The target is the doublecortin domain-containing protein of Rozella allomycis.

Target sequence: MPPSDVFSRLTNTSTYTGTHKEKLNALKKAEKPISIILFRNGDKNDQGYKLMVKNFRTFDQVLRCATENVKLITGPVKKIYKSDLKTRIRSIDEFQDGECYLCCSGEAPNPGRLPTAMKVENQ

Starting minibinder sequence: SRRAFERTIDEFMDYLERGRDPDHYAELTYRIVNGLTDREYRELYRLSRAYRADPAGGREPLRRFLLRVRRARAQ

Computed backbone of the complex, before any changes:
Amino acid sequence: MPPSDVFSRLTNTSTYTGTHKEKLNALKKAEKPISIILFRNGDKNDQGYKLMVKNFRTFDQVLRCATENVKLITGPVKKIYKSDLKTRIRSIDEFQDGECYLCCSGEAPNPGRLPTAMKVENQ
Amino acid sequence: SRRAFERTIDEFMDYLERGRDPDHYAELTYRIVNGLTDREYRELYRLSRAYRADPAGGREPLRRFLLRVRRARAQ
Repeated sequence: MPPSDVFSRLTNTSTYTGTHKEKLNALKKAEKPISIILFRNGDKNDQGYKLMVKNFRTFDQVLRCATENVKLITGPVKKIYKSDLKTRIRSIDEFQDGECYLCCSGEAPNPGRLPTAMKVENQ
Repeated sequence: SRRAFERTIDEFMDYLERGRDPDHYAELTYRIVNGLTDREYRELYRLSRAYRADPAGGREPLRRFLLRVRRARAQ
């Protein structure tokens, strides 16, 4: 099946099956104006990098953008955690608007050196 | 503690000489930043990125930085 060109694929040939609703929901998610704030693990003074999720189609694209802009001292961004420092984000659909996330390379989150600008919820 | 920090510096310098595992580099960098001032962190940041872009050219400046920080804490 041709992937990613969902808009042209939703024209009327597959309408009114259960998958039509799922495709419409995917279109809404892809167009949703979600922004997030990414922080550098271990840097108390990091002010955060705002990222518009709609600019990306894959999680790997987000990781590459984060690598270039968050600029971890430890290396490329390999892992992104929710502010609870326990829940790892593995897909674009898991991002929530306005939320803060912590970026790590291969290391674990550092609760002793969290950016002070990062809002940490329900520790 | 001062001694744990000095051991981490020594491990980092060993890594620079025989470096192999980027996850080990990340761990060493992570452990060191807890003992750095903001000014030292910014310098480590610059030197670390230069080292990753050009290990042959960046190794010696990073090693000298680690030695300077080690000596500053030993006194």

All structures and binding effects here are model predictions, and experiments might show otherwise.

Problem: The starting binder is the current lead, and its Thr29, in helix 2, rests against target Ile73 and Thr74. What does p.Thr29Ser do?

Solution: Predicted binding is about unchanged, so the mutation is dropped. Serine only grazes both residues, suggesting that threonine's methyl group adds little.

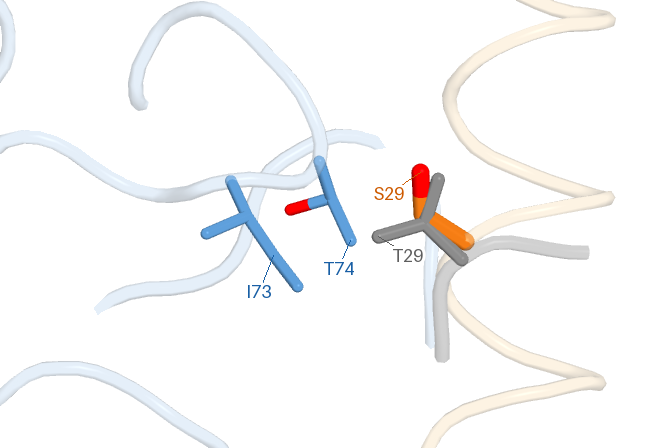
The p.Thr29Ser site, with the old side chain in gray, the new one in orange and target Ile73 and Thr74 in blue. Here and below, any dashes link polar atoms that lie close in one sampled model; the text goes by what most predictions agree on, which may be fewer bonds.

Problem: Binder Tyr30 lies against target Glu107 and Asn110, while binder Asn34 and Tyr41 hydrogen-bond to target Asn110 and Asp43, respectively. How do p.Tyr30Lys, p.Asn34Asp and p.Tyr41Asn fare together?

Solution: The candidate scores below the current lead and is set aside. Its placement on the target is uncertain. Losing two aromatic rings may matter, but no single mutation can be blamed.

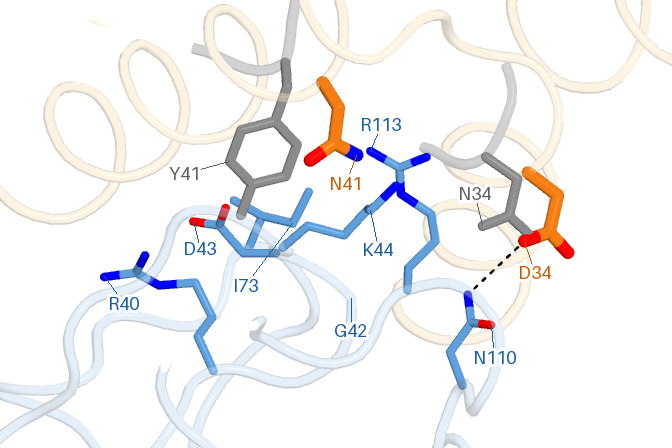
Mutations p.Tyr41Asn and p.Asn34Asp, with target Asp43, Asn110 and Arg113.

Problem: In binder helix 3, Tyr41 bonds to target Asp43, Leu44 touches target Ile73, and Arg52 meets target Gly75 and hydrogen-bonds to the Leu72 backbone. What follows from p.Tyr41Leu, p.Leu44Ala and p.Arg52Gly?

Solution: The result is a predicted loss, with no reliable bound structure. Shortening three side chains probably removes packing, and glycine may loosen the helix, though these effects cannot be separated.

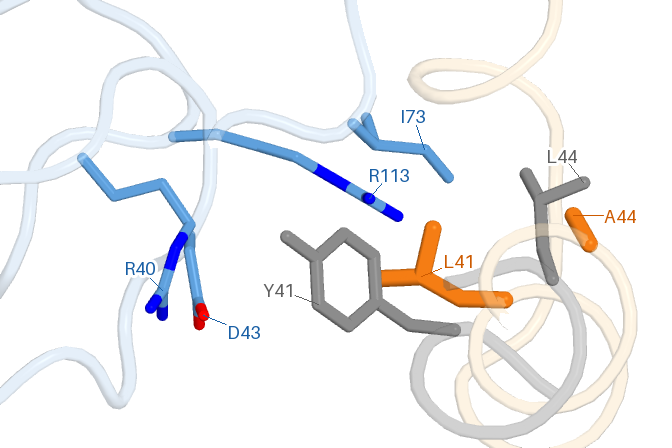
Mutations p.Tyr41Leu and p.Leu44Ala, with target Asp43 and Ile73.

Problem: What if p.Tyr30Phe removes just the hydroxyl from the binder ring beside target Glu107 and Asn110?

Solution: The candidate scores level with the current lead, which stays. The hydroxyl seems dispensable, although the model cannot place the new contacts with confidence.

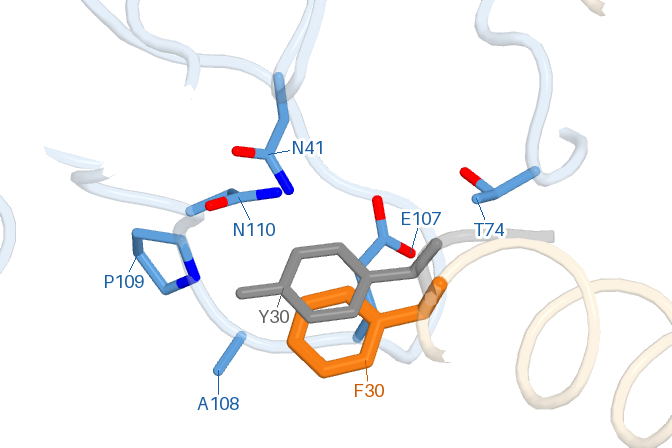
Mutation p.Tyr30Phe beside target Glu107 and Asn110.

Problem: Binder Tyr45, in helix 3, lies against target Arg40, Lys71 and Ile73 and hydrogen-bonds to the Lys71 backbone. How does p.Tyr45Trp compare?

Solution: Expected affinity is much the same, and tyrosine stays. Tryptophan reproduces those contacts, plausibly because it too combines a ring with a hydrogen-bond donor. Elsewhere, binder Thr29 loses its packing against target Ile73 and Thr74.

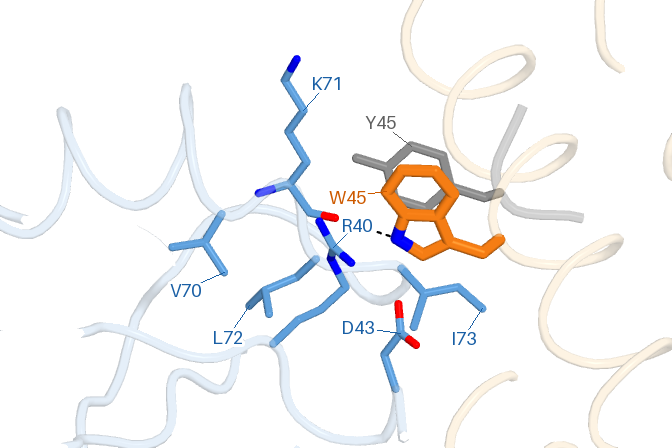
Mutation p.Tyr45Trp among target Arg40, Lys71 and Ile73.

Problem: What happens when p.Tyr45Glu puts an acid in place of that ring against target Arg40, Lys71 and Ile73?

Solution: There is no clear predicted gain or loss, so the current lead stands. Binder Glu45 touches target Ile73 and forms a salt bridge with Arg40, while binder Arg42 gains one with target Asp43. These may offset the missing ring and the glutamate's closeness to the negative Asp43.

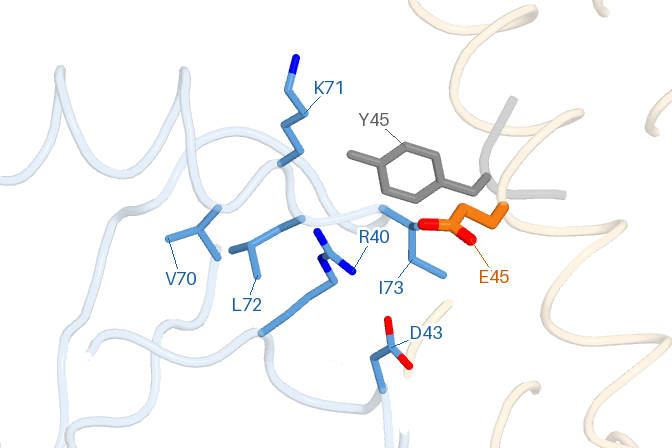
Mutation p.Tyr45Glu with target Arg40, Asp43 and Ile73.

Problem: Binder Val33, in helix 2, only brushes target Gly42 and Arg113. Does p.Val33Gln make a difference?

Solution: Predicted binding is essentially unchanged, and valine is retained. The bound arrangement is too uncertain to show whether the longer, polar side chain finds a partner.

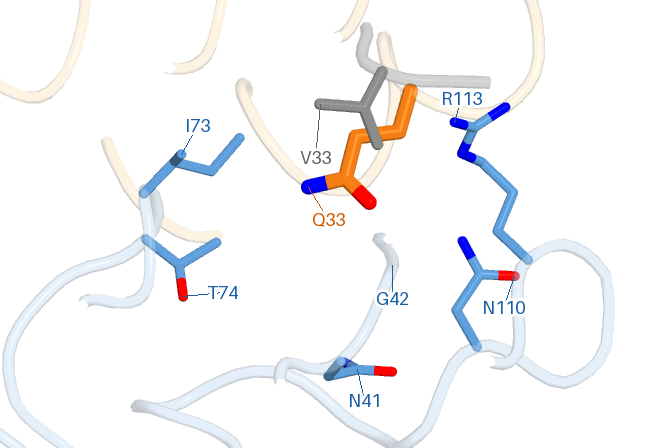
Mutation p.Val33Gln near target Gly42 and Arg113.

Problem: How does p.Tyr45Leu fare, with an aliphatic side chain replacing the ring against target Arg40, Lys71 and Ile73?

Solution: This candidate is less likely to bind, by the model, and has no dependable placement. Unlike tyrosine, tryptophan and glutamate, leucine offers no polar group to target Arg40 or the Lys71 backbone, which may explain the loss.

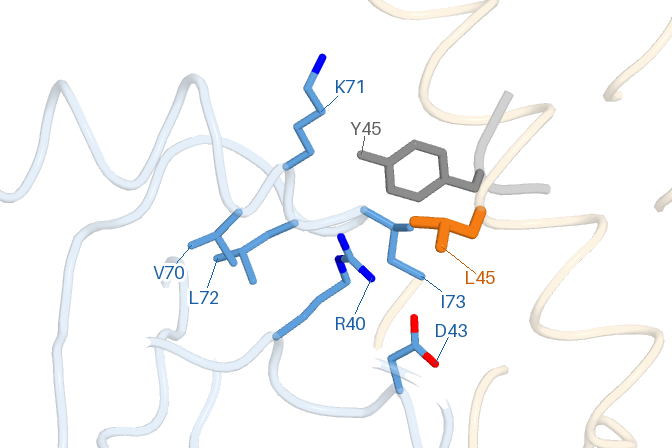
Mutation p.Tyr45Leu facing target Arg40, Lys71 and Ile73.

Problem: Binder Tyr41 both touches and hydrogen-bonds to target Asp43. What is the effect of p.Tyr41Val?

Solution: The mutation is expected to reduce affinity and is discarded. Its contacts are unresolved, but valine probably lacks the ring's reach, and its beta branching suits helices poorly.

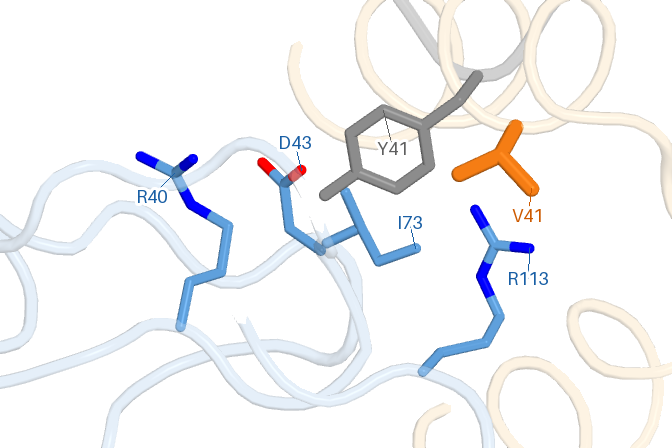
Mutation p.Tyr41Val with target Asp43, Ile73 and Arg113.

Problem: What if p.Thr29Gly removes the binder side chain that rests on target Ile73 and Thr74?

Solution: The candidate scores about even with the current lead and is not kept. Glycine skims target Thr74, and binder Tyr45 loses its bond to the target Lys71 backbone. As with serine, side-chain packing at position 29 appears to contribute little.

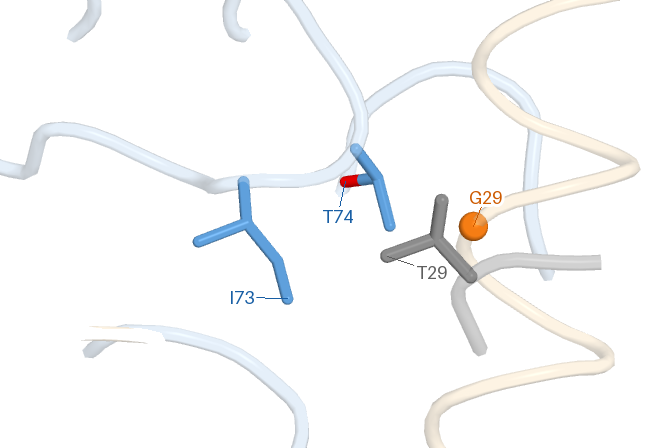
Mutation p.Thr29Gly opposite target Ile73 and Thr74.

Problem: Binder Arg52 hydrogen-bonds to the target Leu72 backbone and lies against Gly75. What comes of p.Arg52Lys, which preserves the charge?

Solution: Predicted binding hardly moves, and arginine stays. Lysine makes only glancing contact with target Thr74 and Gly75, so the backbone bond seems expendable in this design.

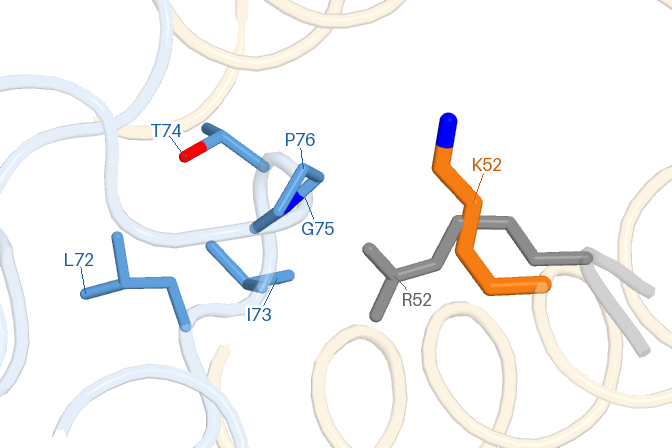
Mutation p.Arg52Lys near target Leu72, Thr74 and Gly75.

Problem: Binder Leu44 sits against target Ile73. How does the unbranched side chain of p.Leu44Met compare?

Solution: It brings a large predicted gain, and this candidate becomes the current lead. Methionine itself scarcely reaches target Ile73, so direct contact does not explain the result. Binder Tyr25 now meets target Thr74, and binder Arg49 bonds to the target Leu72 backbone, suggesting that flexible methionine lets the helices settle differently.

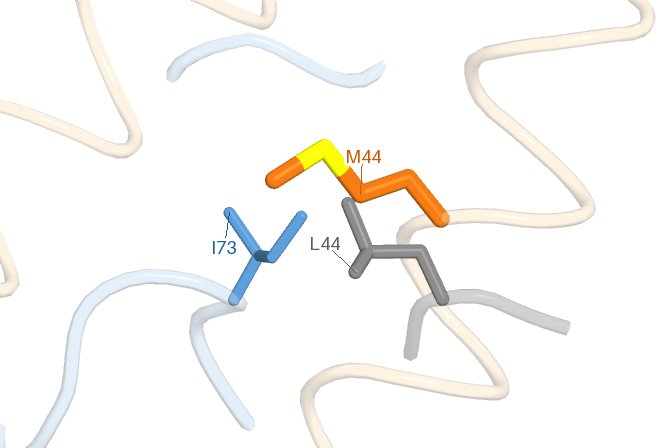
Mutation p.Leu44Met beside target Ile73.

Problem: With Met44 in the binder, Arg52 still engages the target Leu72 backbone and Gly75. What does p.Arg52Lys do here?

Solution: Predicted binding is greatly reduced, so arginine remains. Lysine finds no lasting partner, binder Ser48 and Arg49 lose their bonds to the target backbone, and binder Tyr30 leaves target Asn110. Arginine now seems to support a wider network, showing how a mutation's effect can depend on its neighbors.

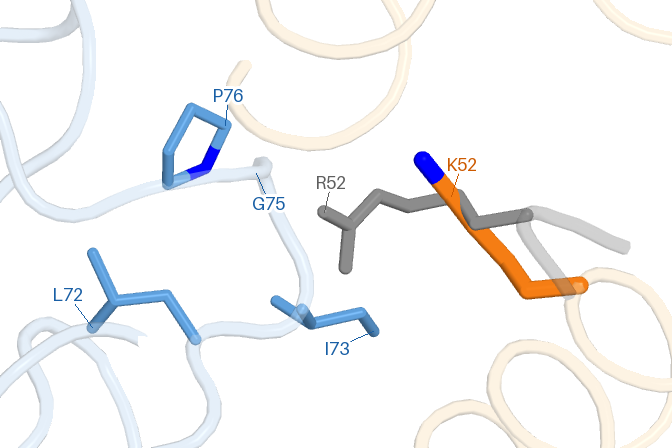
Mutation p.Arg52Lys with target Leu72, Ile73 and Gly75.

Problem: In the current lead, Tyr41 nestles against target Gly42, Asp43 and Arg113. What does p.Tyr41Trp bring?

Solution: The candidate scores below the current lead and is dropped. Tryptophan adds contacts with target Arg40 and Ile73 and a bond to the Gly42 backbone, but the binder shifts. Its Tyr15 and Leu16 reach the target, while its Asp23 loses a salt bridge to target Lys78 and its Tyr25 and Ala26 leave target Thr74. The bulkier ring apparently costs more elsewhere than it gains locally.

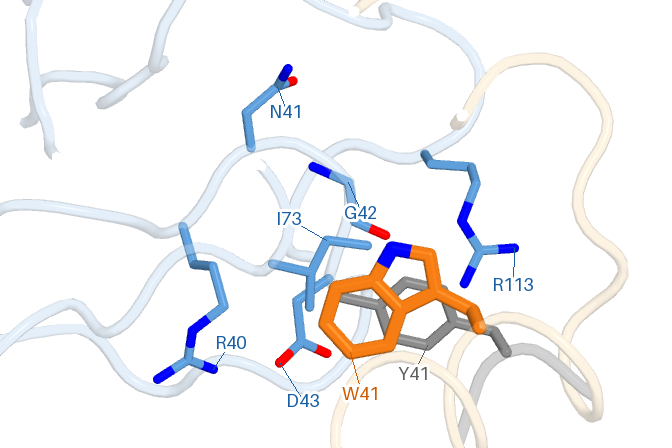
Mutation p.Tyr41Trp among target Arg40, Gly42, Asp43, Ile73 and Arg113.

Problem: Binder Ser48, in helix 3, touches target Ile73 and hydrogen-bonds to its backbone. What follows from p.Ser48Asn?

Solution: The mutation is expected to enhance affinity and joins Met44 in the current lead. Asparagine keeps both interactions, and binder Tyr41 gains contact with target Ile73, although binder Arg49 loses its bond to target Leu72. The longer amide may reach the backbone with better geometry.

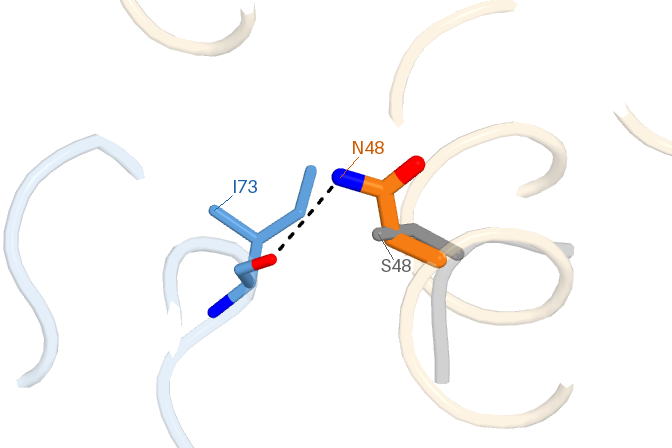
Mutation p.Ser48Asn next to target Ile73.

Problem: Binder Tyr30 still lies along target Glu107 and Asn110. How does p.Tyr30Gln fare?

Solution: Modelled affinity stays about the same, and the current lead holds. Glutamine keeps both contacts and adds a hydrogen bond to target Asn110. Binder Arg49 regains its backbone bond, but binder Asp38 loses a salt bridge with target Arg113, so the changes may cancel.

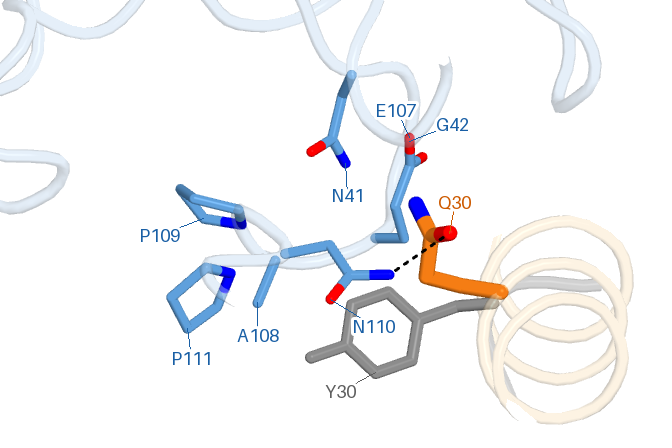
Mutation p.Tyr30Gln alongside target Glu107 and Asn110.

Problem: Binder Tyr30 touches target Glu107 and Asn110, binder Tyr45 touches target Ile73 and bonds to Arg40 and the Lys71 backbone, and binder Arg49 abuts the likewise positive target Lys71. What do p.Tyr30Trp, p.Tyr45Val and p.Arg49Gln do together?

Solution: The candidate is far less likely to bind, by the model, and yields no trustworthy complex. Valine at 45 is a plausible cause, given the leucine result, but its effect is not isolated.

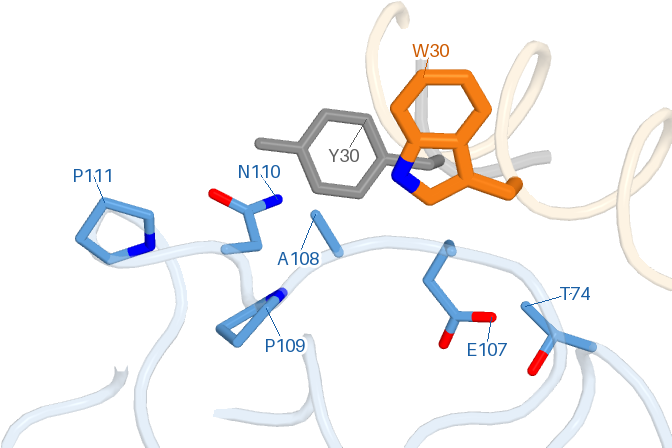
Mutation p.Tyr30Trp with target Glu107, Pro109 and Asn110.

Problem: What if p.Tyr45Lys alone replaces the ring that touches target Ile73 and bonds to Arg40 and the Lys71 backbone?

Solution: A large predicted loss leaves the current lead in place. No clear structure emerges, but a positive charge near target Arg40 and Lys71 is probably repelled, consistent with the earlier tolerance of glutamate.

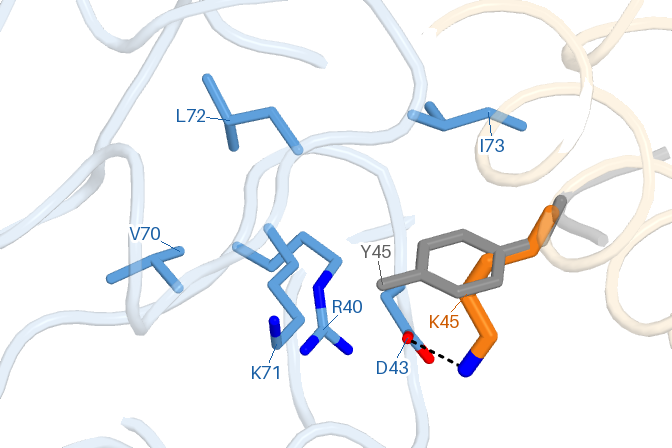
Mutation p.Tyr45Lys facing target Arg40, Lys71 and Ile73.

Problem: Binder Tyr30 meets target Glu107 and Asn110, binder Val33 touches target Arg113, and Gly58, in binder helix 4, has no consistent target contact. How do p.Tyr30Gln, p.Val33Ile and p.Gly58Ala fare together?

Solution: Predicted binding is improved, and all three are kept. Glutamine retains the old contacts and hydrogen-bonds to target Asn41 and the Ala108 backbone. Isoleucine covers target Gly42 as well as Arg113, while alanine stays off the interface and may steady its helix. Since glutamine alone makes little difference, the gain probably needs one or both of the others.

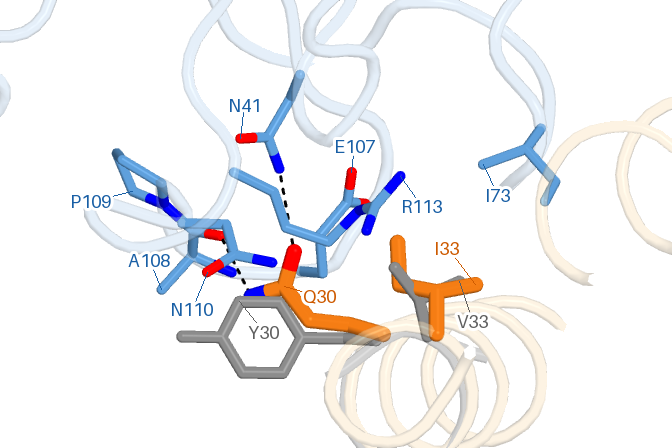
Mutations p.Tyr30Gln and p.Val33Ile, with target Asn41, Ala108, Asn110 and Arg113.

This candidate is the best overall and scores far above the start, with a confidently predicted interface. It carries p.Tyr30Gln, p.Val33Ile, p.Leu44Met, p.Ser48Asn and p.Gly58Ala.

Final sequence: SRRAFERTIDEFMDYLERGRDPDHYAELTQRIINGLTDREYREMYRLNRAYRADPAGAREPLRRFLLRVRRARAQ

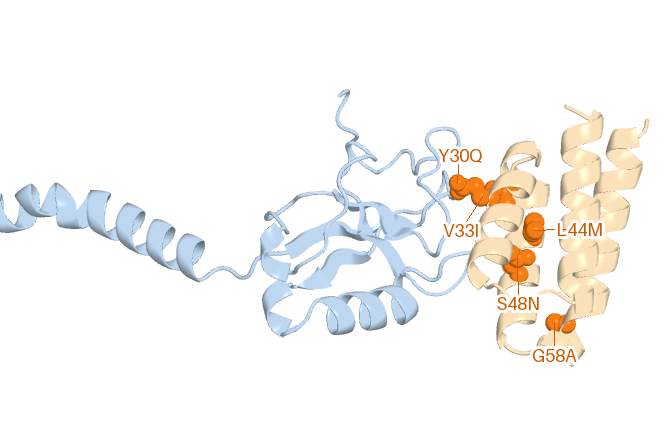
The final complex, with the target in pale blue, the binder in pale orange and side chains that differ from the start as orange spheres.

The predictions favor a binder whose helix 3 hydrogen-bonds to the target backbone from Lys71 to Ile73, using Tyr45, Asn48, Arg49 and Arg52. On the same helix, they favor flexible methionine at 44 and tyrosine at 41, whose ring meets target Gly42, Asp43, Ile73 and Arg113.

In helix 2, binder Tyr25, Ala26 and Thr29 cover target Thr74, with position 29 tolerating smaller residues. Binder Asn34 bonds to target Asn110, and polar Gln30 and hydrophobic Ile33 are favored as a set with Ala58. Binder Asp23 and Asp38 supply negative partners for target Lys78 and Lys44.

The predictions argue against a positive or purely aliphatic side chain at binder position 45, valine or tryptophan at 41, and lysine at 52 once Met44 is present.